# Antibody substitutions against a bacterial DUF2853 family protein

The target is a DUF2853 family protein from bacteria.

Target sequence: MTDWAADVKIYRPDADDAAIEGLLKTYRLVMTNRDSAYVAFSDPTELATVKTSFLQKKLGLTDSNEVLDAALAEVGETLKADRTKSRITVYYLLAEKFGKLDLFH

Starting antibody Fv, with the heavy and light chains each numbered sequentially: VH: QVQLVESGGGVAQPGRSLRLSCAASGFTFIDKDMHWVRQAPGKGLEWVAGIAFDGTRKYYTDSVKGRFTISRDNSRSTLYLDINSLRAEDTAVYYCARDVKPYRPVELDLWGLGTLVTVSS VL: DIQVTQSPSSLSAFVGDRVTITCRASQGIYNYLNWYQQKPGRAPKLLISSTSTLQRGVPSRFTASGSGTHFTLTISSLQPEDFATYYCQQDSRSGRVAFGGGTKVDIK

Every structure and binding outcome described here was computed, and none was measured.

## 1. Heavy D99W

Carrying heavy D99W, the binder was predicted to attach to the target less firmly. This CDR-H3 aspartate had only grazed target R83, and tryptophan found no lasting contact. The backbone hydrogen bond from heavy P105 to target R34 also disappeared, as did the packing of light I29 on target A6. A bulky, neutral ring probably disturbed the loop while removing a useful negative charge near the target's arginine. The starting design remained the parent.

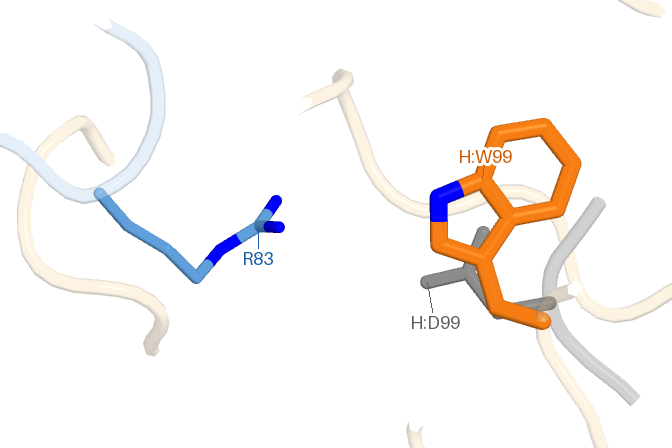
Heavy D99W near target R83, with the old side chain in gray, the new one in orange and target residues in blue. Throughout, dashed lines are the polar contacts of just the one model drawn; the text goes by what most predictions agree on, which may be fewer bonds.

## 2. Light S49I

The model suggested that light S49I left affinity about where it was. Neither serine nor isoleucine at this framework position touched the target consistently, so the added hydrophobic surface apparently had nothing to bind. A salt bridge appeared between heavy R104 and target D35 without a clear benefit, and the substitution was not kept.

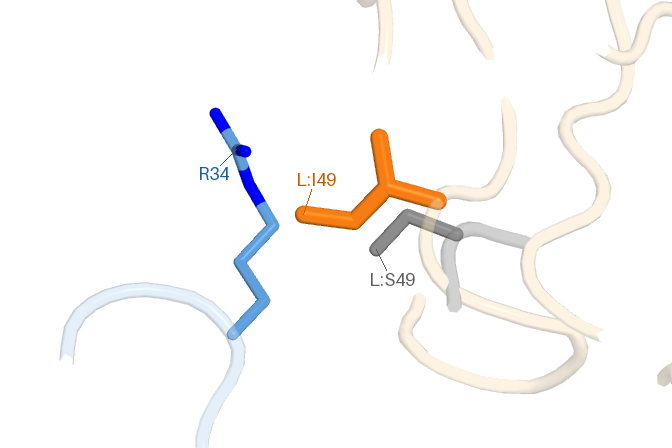
Light S49I, shown with target R34.

## 3. Heavy P105Y

With heavy P105Y, the binder appeared in the prediction to bind far less tightly. In the parent, this CDR-H3 proline lay against target R34 and Y38 and hydrogen-bonded to R34 through its backbone. The variant could not be placed reliably on the target, so its contacts were unknown. Proline restricts the backbone, and replacing it may have cost the loop a shape that fitted this surface. The parent was retained.

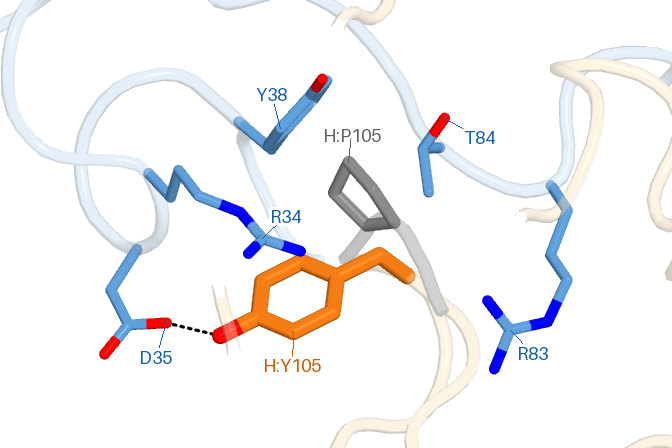
Heavy P105Y amid target R34, D35, Y38, R83 and T84.

## 4. Heavy Y103H/V106A

Carrying heavy Y103H/V106A, the binder was expected to attach with about equal firmness. Heavy Y103 had rested on target A40 and S42 and formed a hydrogen bond with S42. Histidine gave up the packing on S42 but preserved the rest, suggesting that a smaller polar ring could do much the same job. Heavy V106 had only brushed target R34 and R83, and alanine still brushed R83. Neither substitution was carried forward.

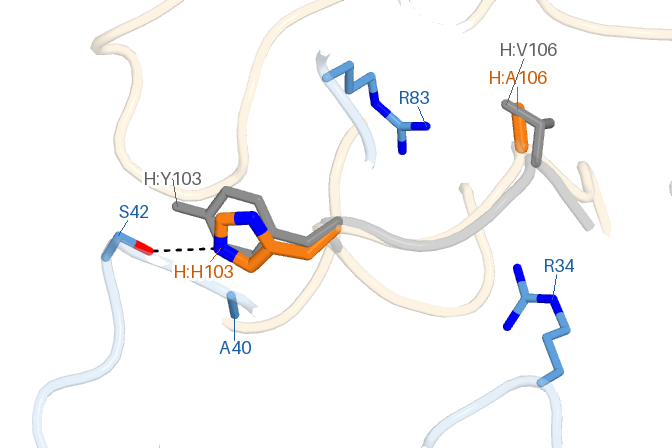
Heavy Y103H/V106A with target R34, A40, S42 and R83.

## 5. Light D91Y/R93F

The model suggested that light D91Y/R93F left affinity far lower than before. Both CDR-L3 residues had formed salt bridges, light D91 with target R83 and light R93 with target D82. Light R93 had also packed against target I10 and made a backbone-to-backbone hydrogen bond with target R83.

No dependable binding arrangement emerged for the variant. Aromatic rings probably could not replace this pair of complementary charges, although the loss could not be assigned to either substitution alone. Both were discarded.

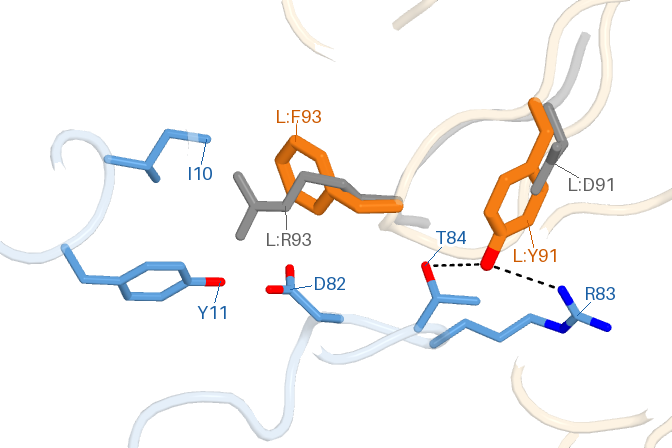
Light D91Y/R93F with target I10, Y11, D82, R83 and T84.

## 6. Heavy Y59F

With heavy Y59F, the modelled binder appeared to bind about as tightly as the parent. Tyrosine and phenylalanine at this CDR-H2 position both lay against target R83, which suggested that the hydroxyl was dispensable. Elsewhere, heavy R57 gained a hydrogen bond to the backbone of target K80, heavy R104 a salt bridge to target D35, and light R93 a backbone hydrogen bond to target T84. These additions brought no clear advantage, and the parent stayed unchanged.

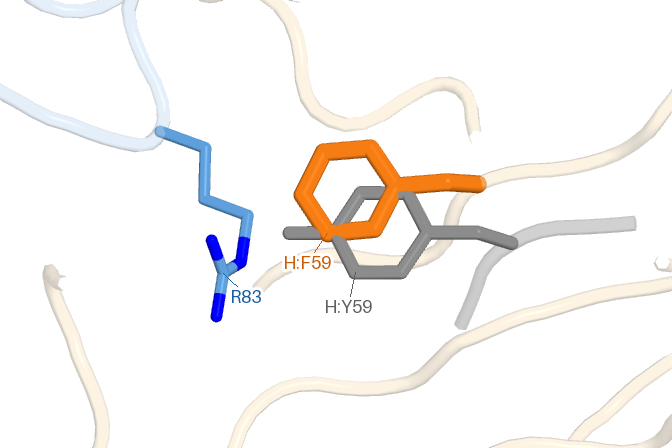
Heavy Y59F beside target R83.

## 7. Heavy R104K/light R93F

Carrying heavy R104K/light R93F, the binder was predicted to attach far less firmly. Heavy R104, in CDR-H3, had packed on target D35 and Y38, formed a salt bridge with target E46 and hydrogen-bonded to the backbone of D35. Its own backbone had bonded to target R83.

The variant had no trustworthy position on the target. Lysine keeps the charge but lacks arginine's broad, flat group of hydrogen-bond donors, while phenylalanine at light 93 could not pair with target D82. Either change might have been responsible, especially as light R93F had also been present in variant 5. Neither was kept.

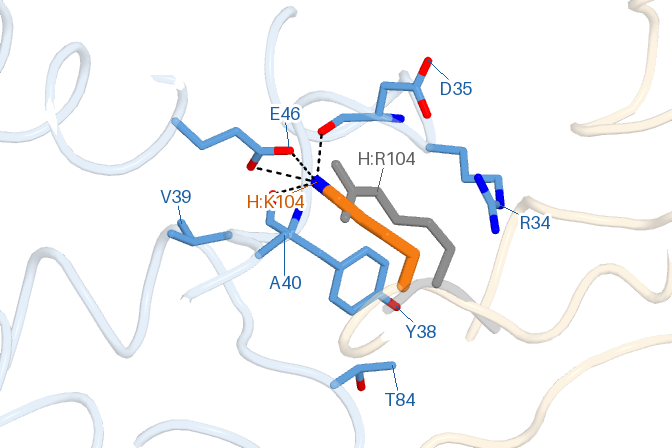
Heavy R104K with target R34, D35, Y38, V39, A40, E46 and T84.

## 8. Light Y32F

The model suggested that light Y32F left affinity higher than before. This CDR-L1 tyrosine had packed against target W4, R34 and Y38. Phenylalanine kept those partners and added target T32 and N33. Without the hydroxyl, which had made no evident hydrogen bond to the target, the ring could probably settle more closely into the site.

Heavy R104 gained a salt bridge to target D35, while heavy K101 lost its packing and salt bridge there, and heavy Y103 lost its hydrogen bond to target S42. This variant became the parent.

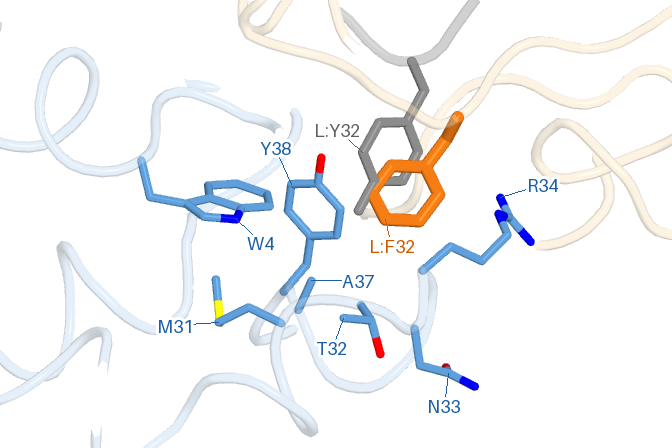
Light Y32F with target W4, M31, T32, N33, R34, A37 and Y38.

## 9. Heavy D33T

With heavy D33T, the binder appeared by computation to bind far less tightly. The CDR-H1 aspartate had formed a salt bridge with target R83, which uncharged threonine cannot do, and the variant yielded no reliable complex. Because this substitution stood alone, it pointed to an important role for negative charge beside that arginine. Aspartate was retained.

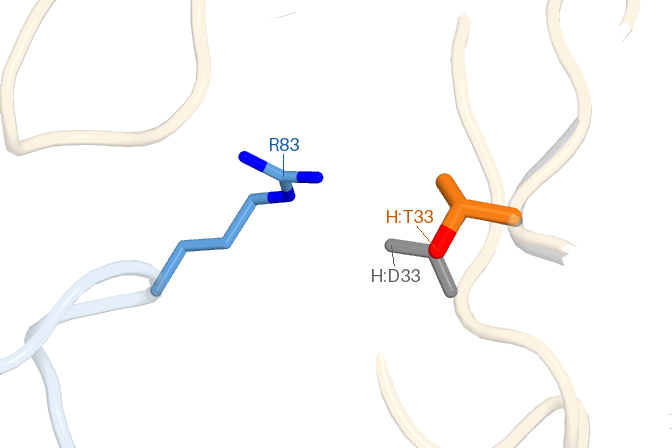
Heavy D33T near target R83, with the variant superimposed on the parent's pose.

## 10. Heavy P105I

Carrying heavy P105I, the binder was expected to attach far less firmly. In this parent, proline packed on target Y38 and made a backbone hydrogen bond to target R34. Isoleucine packed against both residues, and light F32 gained contact with target A37, but the hydrogen bond was lost. As with tyrosine in variant 3, the likely cost was the backbone geometry that proline imposed, and extra packing did not appear to compensate. The substitution was dropped.

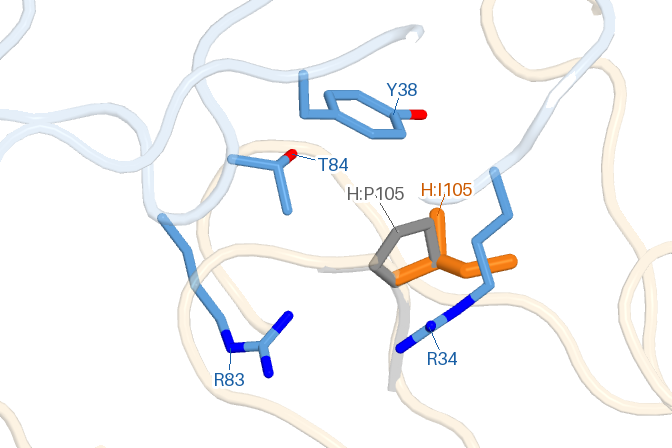
Heavy P105I with target R34, Y38, R83 and T84.

## 11. Light Y30G

The model suggested that light Y30G left affinity essentially unchanged. The CDR-L1 tyrosine had made only glancing contact with target T2, Y38 and T84, whereas glycine formed a backbone hydrogen bond to T2. The ring seemed to contribute little, or its loss was offset by the new bond. The parent was kept.

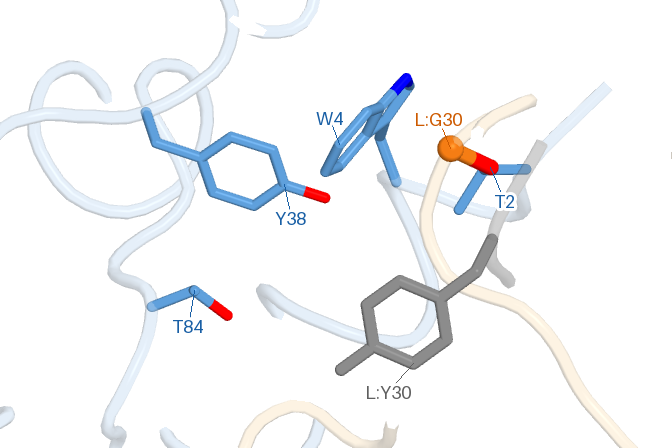
Light Y30G with target T2, W4, Y38 and T84.

## 12. Heavy R104S

With heavy R104S, the predicted complex appeared far less tightly bound. The parent's arginine packed on target R34 and D35, hydrogen-bonded to the backbone of D35 and formed salt bridges with target D35 and E46. Serine preserved only the hydrogen bond from its own backbone to target R83.

Heavy K101 recovered its salt bridge to target D35, and heavy Y103 its hydrogen bond to target S42, but these did not make up the difference. This acidic patch appeared to need a long, positively charged side chain at heavy 104, so arginine stayed.

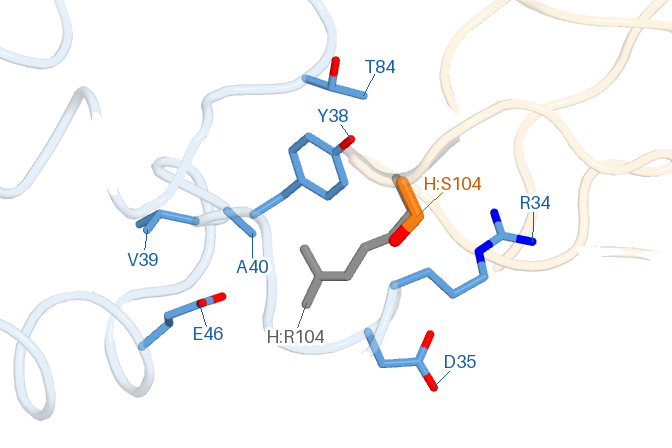
Heavy R104S with target R34, D35, Y38, V39, A40, E46 and T84.

## 13. Light Y30V/S94T

Carrying light Y30V/S94T, the binder was predicted to attach more firmly. Valine at light 30 only grazed target T2, losing tyrosine's faint contacts with target Y38 and T84. Threonine at light 94, in CDR-L3, skimmed target A81 and R83 just as serine had. Elsewhere, heavy K101 regained its salt bridge with target D35.

The local contacts did not explain the gain. Both new side chains branch close to the backbone and might have steadied their loops, but neither was tested alone. The pair was carried into the new parent.

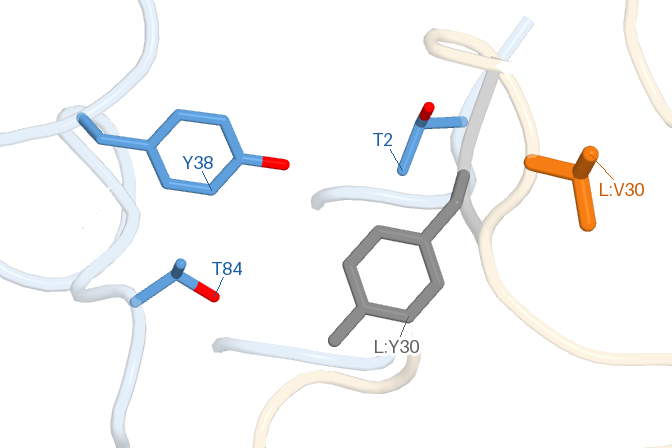
Light Y30V with target T2, Y38 and T84.

## 14. Heavy Y103E

The model suggested that heavy Y103E raised affinity above the parent's. Tyrosine had been lying against target A40 and S42 without a hydrogen bond. Glutamate kept the packing on A40 and hydrogen-bonded to the backbone of target F41 and S42, as well as to the S42 side chain. A carboxylate is well suited to accepting bonds from backbone NH groups and a serine hydroxyl, which may explain why it helped where histidine, in variant 4, had brought no evident gain.

Heavy F53 also came to rest on target S42, while heavy K101 again lost its salt bridge to target D35. This variant became the parent.

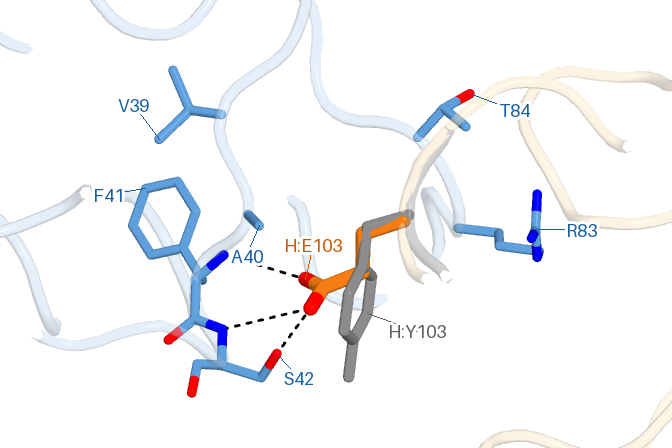
Heavy Y103E with target V39, A40, F41, S42, R83 and T84.

## 15. Light R93Y

With light R93Y, the binder appeared in the model to bind less tightly. Arginine had packed on target I10 and D82, formed a salt bridge with D82, hydrogen-bonded to target Y11 and paired its backbone with those of target R83 and T84. Tyrosine kept only the backbone bond to R83, although heavy P105 gained packing on target R34. An aromatic ring seemed a poor replacement for arginine's reach and charge, consistent with the variants containing light R93F. The substitution was not kept.

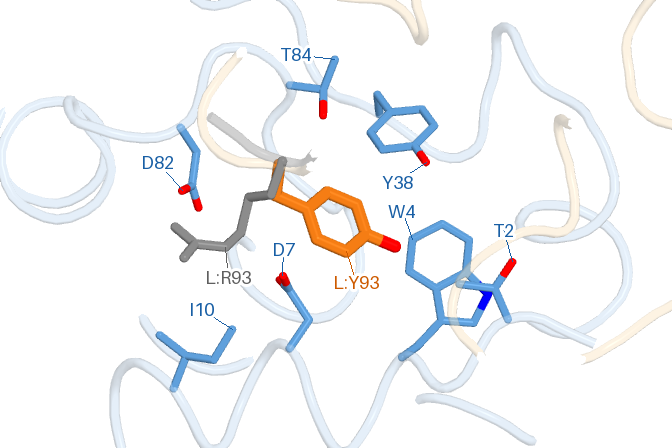
Light R93Y with target T2, W4, D7, I10, Y38, D82 and T84.

## The final design and what the predictions favored

The best design was variant 14, which combined heavy Y103E with light Y30V/Y32F/S94T. It was predicted to bind far better than the starting antibody, and its interface was modelled with confidence.

Final sequence: VH: QVQLVESGGGVAQPGRSLRLSCAASGFTFIDKDMHWVRQAPGKGLEWVAGIAFDGTRKYYTDSVKGRFTISRDNSRSTLYLDINSLRAEDTAVYYCARDVKPERPVELDLWGLGTLVTVSS VL: DIQVTQSPSSLSAFVGDRVTITCRASQGIVNFLNWYQQKPGRAPKLLISSTSTLQRGVPSRFTASGSGTHFTLTISSLQPEDFATYYCQQDSRTGRVAFGGGTKVDIK

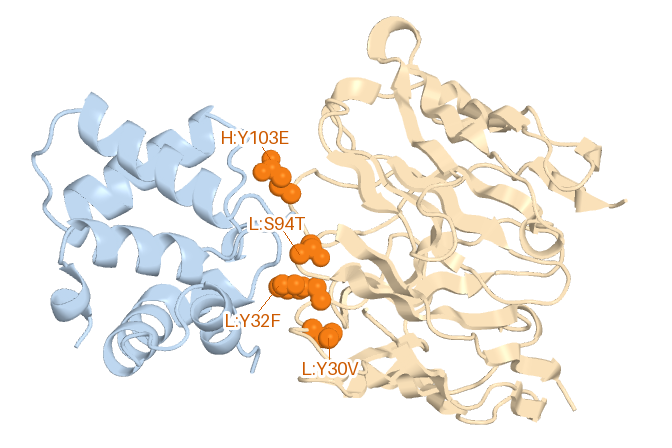
The final complex, with the target in pale blue, the binder in pale orange and the side chains that differ from the start as orange spheres.

The predictions favored complementary charges around the target's loops. Target R83 formed salt bridges with heavy D33, heavy D99 and light D91 in the final design, with an aromatic ring at heavy 59 alongside. Target D35 and E46 called for arginine at heavy 104, and target D82 for arginine at light 93. Heavy E107 paired with target R34, although that position was never varied.

Beyond those charges, the models preferred proline at heavy 105, phenylalanine at light 32 against target W4, R34 and Y38, and glutamate at heavy 103 to hydrogen-bond with target F41 and S42. Valine at light 30 and threonine at light 94 were favored as a pair, for reasons the contacts left open.

The predictions argued against neutralizing the aspartates around target R83, shortening heavy R104, replacing heavy P105 or exchanging charged interface residues for aromatic rings. Added bulk brought no computed benefit in itself, and the gains that could be explained came from a closer-fitting ring and better-matched hydrogen bonds.